Biochemist: The target is the PucR C-terminal helix-turn-helix domain-containing protein from Mycobacteriales.

Target sequence: MLDTLGPLASDTANDARLRETLRVFLQAGSSYTAAAEKLLLHPNSVRYRVNRAIERRARPIGEDRLEVELALLACKHFQQAVLQAG

Starting binder: SNSPEDAGLSPAQRRERRRAMKPLFKPILPELKEYYAQDKAQLKRLQKKLAAGGLSGKEAAKVKAQIGSTKRAIANTKLLIKRVKEKIAANS

This is the structural model for those sequences.
Amino acid sequence: MLDTLGPLASDTANDARLRETLRVFLQAGSSYTAAAEKLLLHPNSVRYRVNRAIERRARPIGEDRLEVELALLACKHFQQAVLQAG
Amino acid sequence: SNSPEDAGLSPAQRRERRRAMKPLFKPILPELKEYYAQDKAQLKRLQKKLAAGGLSGKEAAKVKAQIGSTKRAIANTKLLIKRVKEKIAANS
């Protein structure tokens, strides 16, 4: 998981925003317009954040796209599990 | 829901372990299945819109692009569902 996302897996608010934007973009079939609709953002904002996420990861997304997407889902749900305090 | 691995743990440790493991697997597969169903319905709606005709050239091009991205989303989600099922099976 950490190896798949590199620095993008960091526990910061900025990296969490980048991860969610990238996750929605990939899930939407790599469509900026579709992701923007889901995120309630302008498509240019999605494009910017996706580029920042790829830059932060320091590797292009290619043959490992499914592994990246699964790692992003795991980050989302692992954080929810950890934050469910009694 | 008690497993043999829980036998040596305190009640608090067993509760914490189940809390940590359950959220990792519980929400991912149903979430992906929901996305898959939504996108399949969206694809049918878009295909009917295009087939009905009456769209301008620009409108038709936009609908075709939406069909393309929706098809890619469906294919991607199907592969993710398969991968998650494999991960669940490996952890059984």
């Amino acid at each position: 998981m950490l190896d798949t996302l590199g620095p993008l897996a960091s526990d910061t608010a900025n990296d969490a925003r980048l991860r969610e934007t990238l996750r929605v973009f990939l899930q939407a079939g790599s469509s900026y317009t579709a992701a923007a609709e889901k995120l309630l953002l302008h498509p240019n904002s999605v494009r910017y954040r996706v580029n920042r996420a790829i830059e932060r990861r320091a590797r292009p997304i290619g043959e490992d796209r499914l592994e990246v997407e699964l790692a992003l889902l795991a980050c989302k749900h692992f954080q929810q599990a950890v934050l469910q305090a009694g | 829901s008690n497993s043999p691995e829980d036998a040596g743990l305190s009640p608090a440790q067993r509760r914490e372990r189940r809390r940590a493991m359950k959220p990792l697997f519980k929400p991912i597969l149903p979430e992906l299945k929901e996305y898959y169903a939504q996108d399949k319905a969206q694809l049918k709606r878009l295909q009917k819109k295009l087939a009905a005709g009456g769209l301008s050239g620009k409108e038709a091009a936009k609908v075709k692009a939406q069909i393309g991205s929706t098809k890619r989303a469906i294919a991607n989600t199907k592969l993710l569902i398969k991968r998650v099922k494999e991960k669940i099976a490996a952890n059984s």

Structural biologist: Every structure and outcome here comes from computation, with no affinity measured.

Biochemist: The first round changes the binder's proline 27 to serine and tyrosine 35 to lysine. Favourable or unfavourable?

Structural biologist: Predicted favourable, so this becomes the reference. Both sit in the first helix. Pro27 rests against target His77, whereas serine hydrogen-bonds to it. Lys35 keeps tyrosine's contact with target Gln27 and adds a hydrogen bond to its backbone. Either new bond could help.

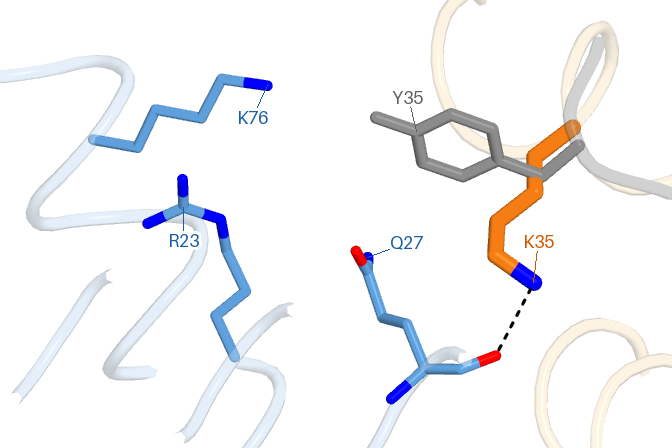
Tyrosine 35 to lysine near target Gln27, with the old side chain gray, the new orange and target residues blue. Here and below, any dashes link polar atoms that lie close in one sampled model; some don't hold up in repeat predictions, and the text doesn't count them.

Biochemist: What comes of proline 30 to alanine, alanine 37 to valine and asparagine 76 to glutamate?

Structural biologist: A predicted improvement, and all are carried forward. Positions 30 and 37 make no lasting target contact. In the second helix, Glu76 trades asparagine's hydrogen bond to target Glu69 for a salt bridge with target Arg65, which may outweigh having Glu69's negative charge nearby.

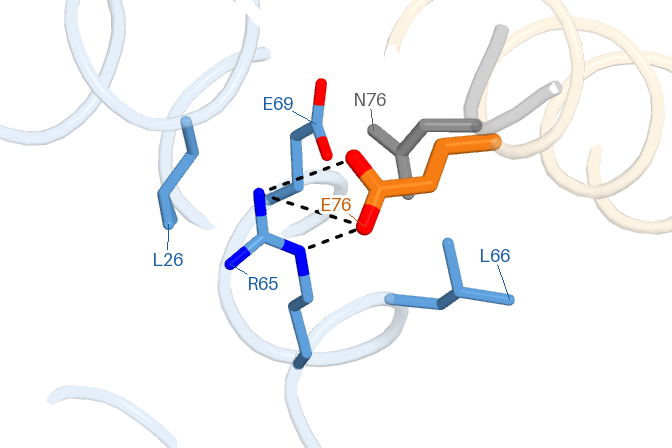
Asparagine 76 to glutamate beside target Arg65 and Glu69.

Biochemist: Take glutamate 5 to tryptophan, isoleucine 28 to tryptophan and lysine 87 to phenylalanine. Does binding drop?

Structural biologist: Yes, steeply in the prediction, with no reliable placement of the binder. In the reference, Glu5 in a loop and Lys87 only graze the target, but Ile28 nestles against target Leu70, Leu73, Ala74 and His77. Tryptophan may be too bulky there.

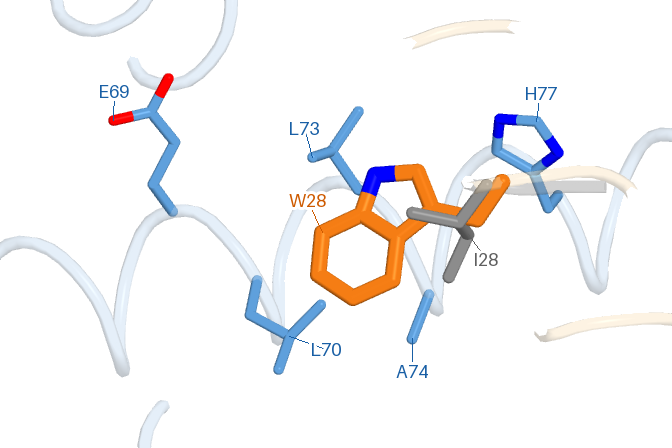
Isoleucine 28 to tryptophan, overlaid on the earlier pose near target Leu70, Leu73 and His77.

Biochemist: Isoleucine 28 to phenylalanine, glutamate 76 to alanine and arginine 83 to glutamate: gain, loss or wash?

Structural biologist: A large computed loss, and the binder docks differently. Phe28 misses target Leu70, Ala76 gives up the salt bridge, and Glu83 loses arginine's contact with target Leu66. With both helices altered, the blame can't be assigned.

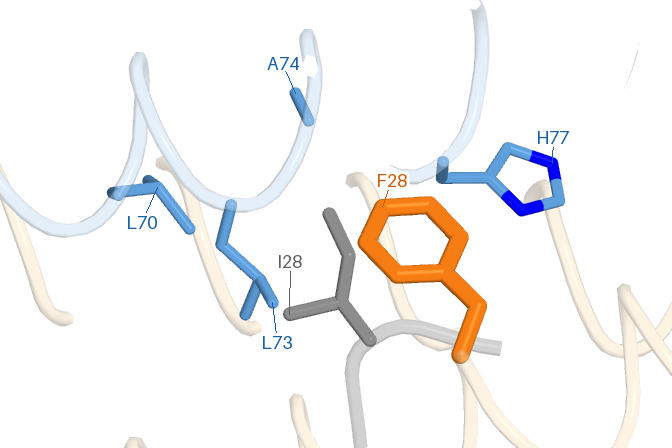
Isoleucine 28 to phenylalanine near target Leu70, Leu73 and His77.

Biochemist: Do serine 27 to tyrosine, leucine 32 to tyrosine, alanine 73 to leucine and glutamate 76 to proline make a better binder?

Structural biologist: No, a far poorer one is predicted, with no trustworthy pose. Larger side chains may crowd target His77, Leu73 and Ala28, which the first three positions respectively face, and proline could disrupt the second helix.

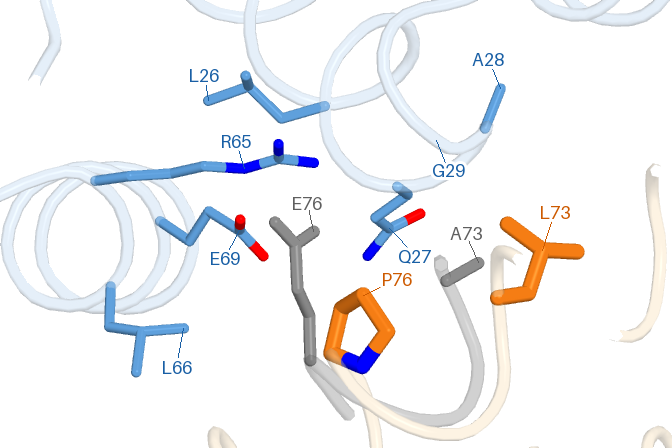
Glutamate 76 to proline and alanine 73 to leucine near target Ala28, Arg65 and Glu69.

Biochemist: Are phenylalanine 25 to leucine and arginine 83 to phenylalanine favourable?

Structural biologist: They look neutral in the model, so the reference stays. Position 25 switches from target Met1 to Leu70, and Phe83 extends beyond target Leu66 to Glu67 and Leu70. Binder Glu31, Leu79 and Leu80 each lose some packing, perhaps cancelling any benefit.

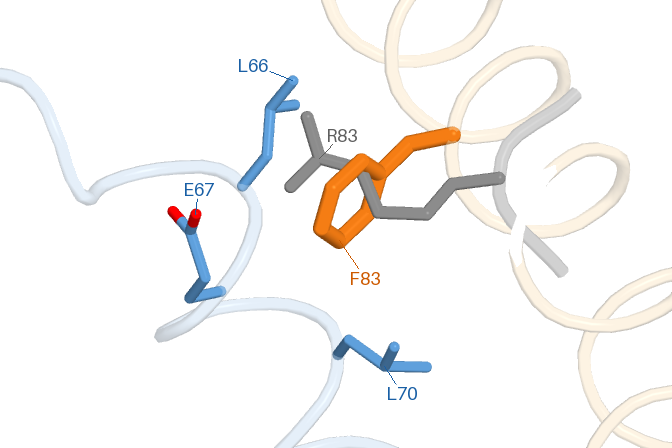
Arginine 83 to phenylalanine beside target Leu66, Glu67 and Leu70.

Biochemist: What's the outcome of lysine 35 to serine, glutamate 76 to lysine and leucine 79 to glutamate?

Structural biologist: A large predicted reduction. Short Ser35 loses the bond to target Gln27, Lys76 brings positive charge up to target Arg65, and Glu79 lays a charged side chain against hydrophobic target Leu66. Each is a plausible cost.

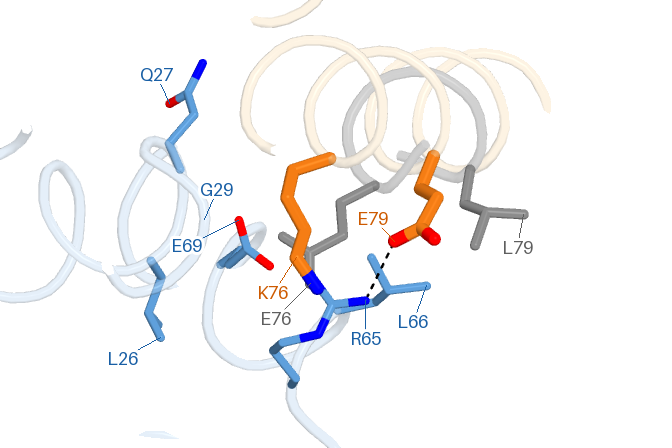
Glutamate 76 to lysine and leucine 79 to glutamate near target Arg65 and Leu66.

Biochemist: Does binding drop with phenylalanine 25 to histidine and serine 69 to valine?

Structural biologist: Yes, it's expected to. His25 lets go of target Met1. Binder Ser69, in the second helix, only skims the target, while valine packs against target Ser31. That added contact apparently fails to compensate, or is itself unwelcome.

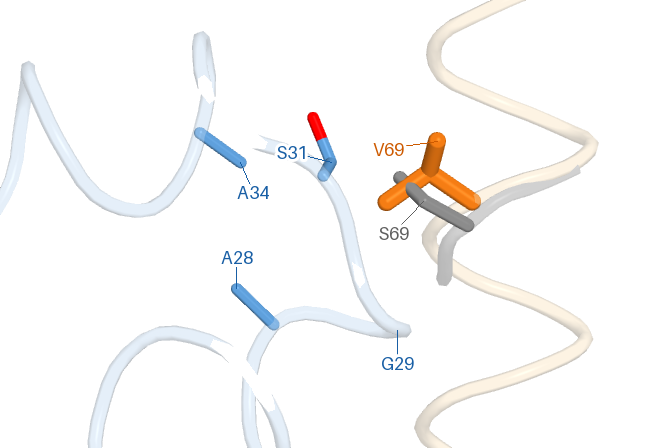
Serine 69 to valine near target Gly29 and Ser31.

Biochemist: Gain, loss or wash for leucine 24 to methionine and glutamate 76 to leucine?

Structural biologist: A heavy predicted loss. In the first helix, Met24 keeps target Phe78 but swaps His77 for Ala74. Leu76 still touches target Arg65 but cannot pair with its charge. Binder Ile28 also slips off target Leu70 and Ala74, suggesting a poorer fit.

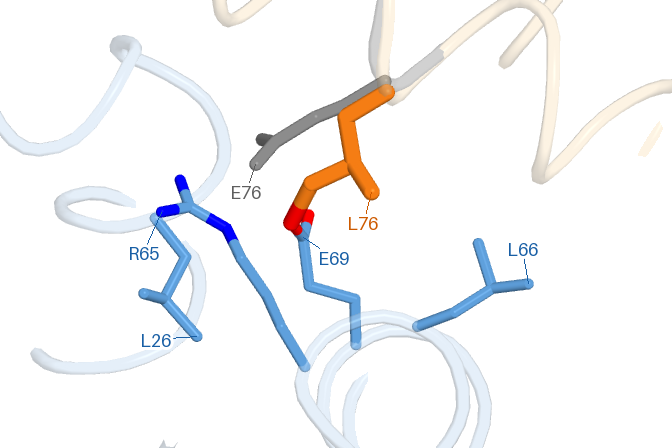
Glutamate 76 to leucine beside target Arg65 and Glu69.

Biochemist: Is the binder better with glutamate 76 to asparagine, threonine 77 to aspartate, lysine 82 to alanine and valine 84 to alanine?

Structural biologist: Yes, it's predicted to be, and becomes the reference. Asn76 gives up the salt bridge but regains its hydrogen bond to target Glu69, removing the like-charge pairing. The other edited positions, also in the second helix, touch little or nothing. Binder Lys87 gains a salt bridge to target Glu67, and binder Arg83 reaches target Leu70. Asparagine alone can't be credited.

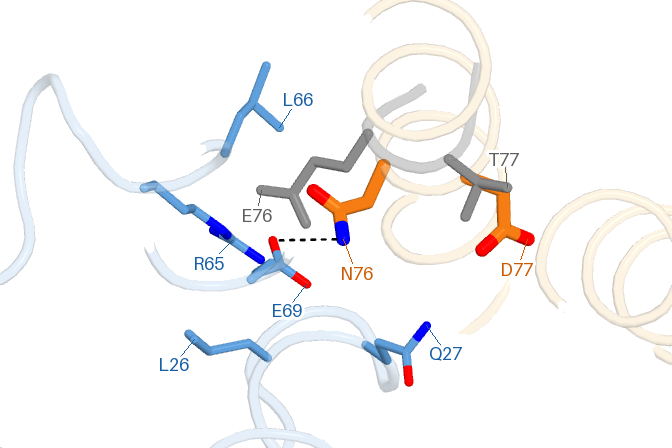
Glutamate 76 to asparagine and threonine 77 to aspartate near target Arg65 and Glu69.

Biochemist: Lysine 62 to leucine, serine 69 to valine and arginine 72 to glutamate: favourable or unfavourable?

Structural biologist: Unfavourable, as modelled. Leu62 loses a faint contact with target Glu37, and Val69 again meets target Ser31. Binder Arg72 hydrogen-bonds to the backbone of Gly29 in a target loop. Glutamate cannot donate that bond, which may be the main cost.

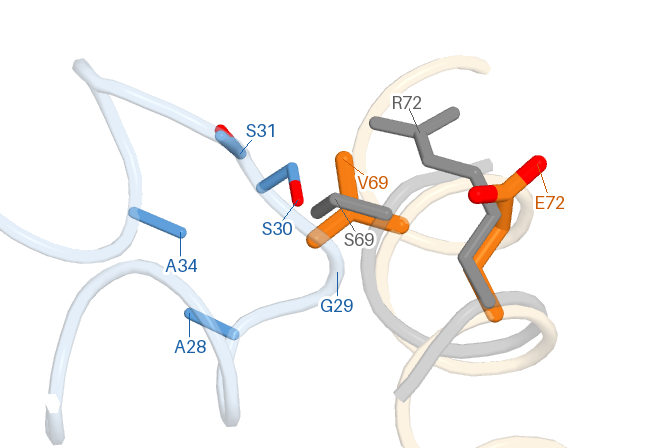
Serine 69 to valine and arginine 72 to glutamate near target Gly29 and Ser31.

Biochemist: What results from phenylalanine 25 to tyrosine, arginine 72 to methionine and leucine 79 to tyrosine?

Structural biologist: A sharp reduction in predicted binding. Tyr25 moves from target Met1 to Leu70, and Met72 touches target Gly29 without bonding. Tyr79 adds a hydrogen bond to target Glu67, but binder Lys87 loses its bridge there and binder Asn76 its bond to target Glu69. The exchange looks costly.

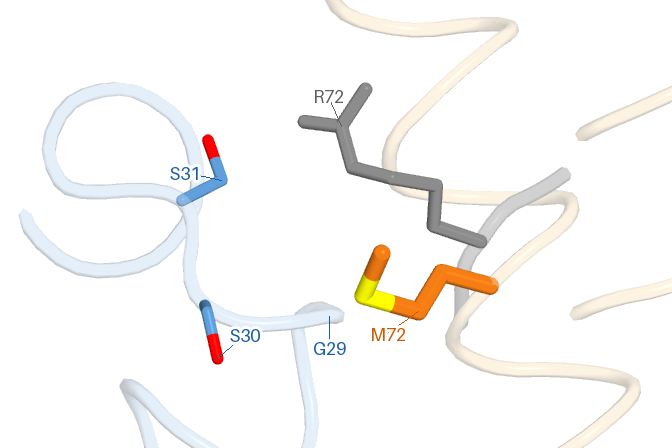
Arginine 72 to methionine beside target Gly29.

Biochemist: With isoleucine 28 to valine and leucine 80 to isoleucine, does binding fall?

Structural biologist: Yes, in the prediction. The smaller Val28 no longer reaches target Ala74. Ile80 keeps leucine's contacts with target Leu66, Glu69 and Leu70, though binder Arg72 loses its backbone bond. Even conservative edits seem able to unsettle the fit.

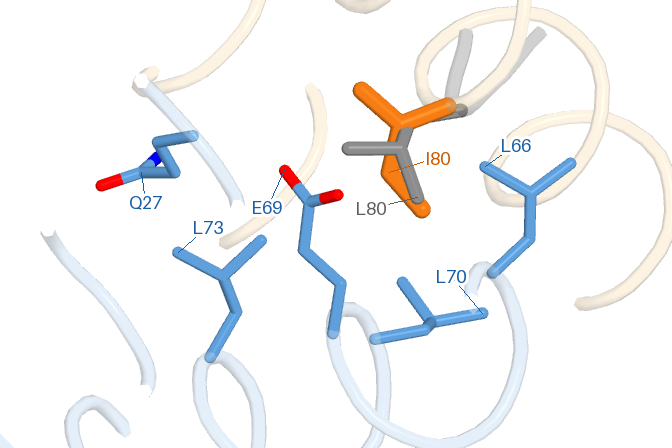
Leucine 80 to isoleucine near target Leu66, Glu69 and Leu70.

Biochemist: Serine 27 to histidine with arginine 83 to phenylalanine: gain, loss or wash?

Structural biologist: A computed loss. His27 touches target His77 without serine's hydrogen bond. Phe83 covers target Leu66 and Leu70 but forfeits the salt bridge arginine makes to target Glu67 in this reference, which may explain why it fares worse than in its earlier pairing.

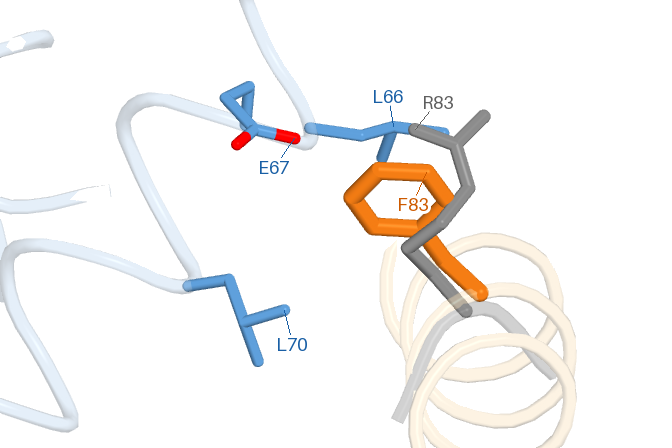
Arginine 83 to phenylalanine near target Leu66, Glu67 and Leu70.

Biochemist: Do phenylalanine 25 to valine and lysine 87 to arginine beat the reference?

Structural biologist: No, the predicted binding is poorer. Val25 loses target Met1, and Arg87 keeps the bridge to target Glu67 but not lysine's packing on target Leu70. Preserving charge may not make up for lost nonpolar contact.

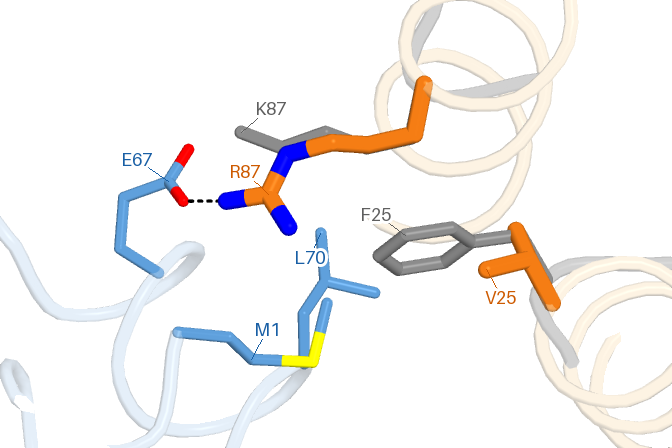
Lysine 87 to arginine and phenylalanine 25 to valine, with target Met1, Glu67 and Leu70.

Biochemist: Are proline 23 to lysine, serine 27 to alanine and glutamate 31 to aspartate favourable?

Structural biologist: They're predicted to be neutral, so the reference stands. Position 23 stays clear of the target. Ala27 loses its hydrogen bond to target His77, while Asp31 keeps its own but drops the salt bridge to target Lys76. The contacts don't explain why this costs so little.

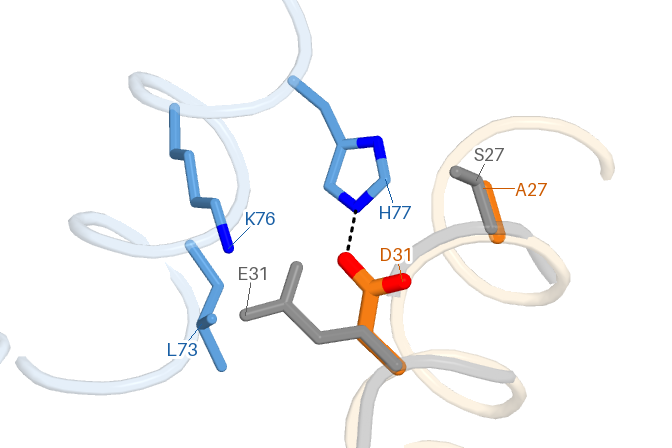
Glutamate 31 to aspartate and serine 27 to alanine near target Lys76 and His77.

Biochemist: What comes of serine 27 to glutamine, lysine 62 to tyrosine, alanine 73 to glutamine and arginine 83 to tryptophan?

Structural biologist: A large predicted reduction, with no dependable pose. Every replacement is bulkier. Binder Ala73 lies against target Ala28, probably with little room to grow, but no edit can be singled out.

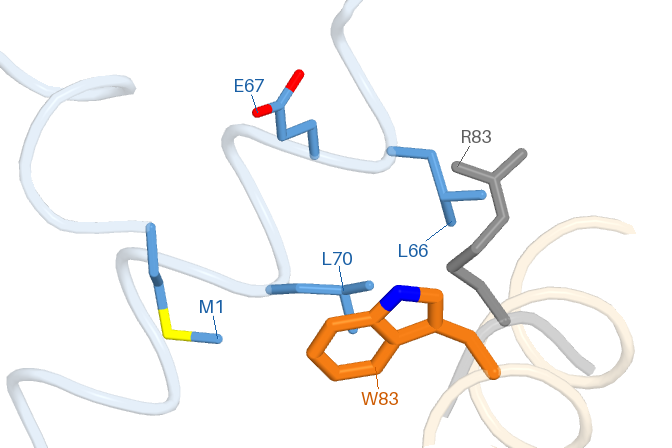
Arginine 83 to tryptophan near target Leu66, Glu67 and Leu70.

Biochemist: Which design is best overall?

Structural biologist: The round ten reference, predicted to bind far better than the start, with a confidently modelled interface. It carries Ser27, Ala30, Lys35, Val37, Asp77, Ala82 and Ala84, with Asn76 restored.

Final binder: SNSPEDAGLSPAQRRERRRAMKPLFKSILAELKEKYVQDKAQLKRLQKKLAAGGLSGKEAAKVKAQIGSTKRAIANDKLLIARAKEKIAANS

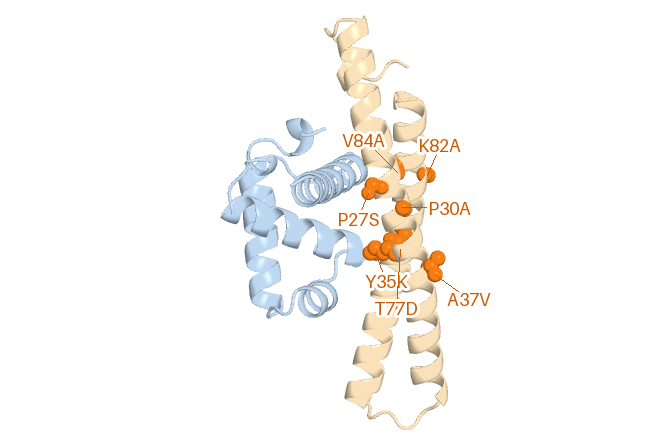
The final complex, with the target pale blue, the binder pale orange and side chains that differ from the start as orange spheres.

Biochemist: So what does this target want?

Structural biologist: The predictions favour close hydrophobic packing: binder Leu24, Ile28 and Leu32 against target Leu73, Ala74 and His77, binder Leu79 and Leu80 around target Leu66, and binder Phe25 on target Met1. They favour small residues at binder positions 27 and 73, and asparagine or glutamate at 76. Binder Lys35 and Arg72 supply hydrogen bonds to the target backbone, an acidic residue at 31 meets target His77, and binder Arg83 and Lys87 pair with target Glu67 while covering Leu70.

Since edits come in groups, the cautions are inferences. The predictions argue against aromatics or valine at binder position 28, bulk at 27 or 73, valine at 69, losing arginine at 72, and nonpolar or positive residues at 76.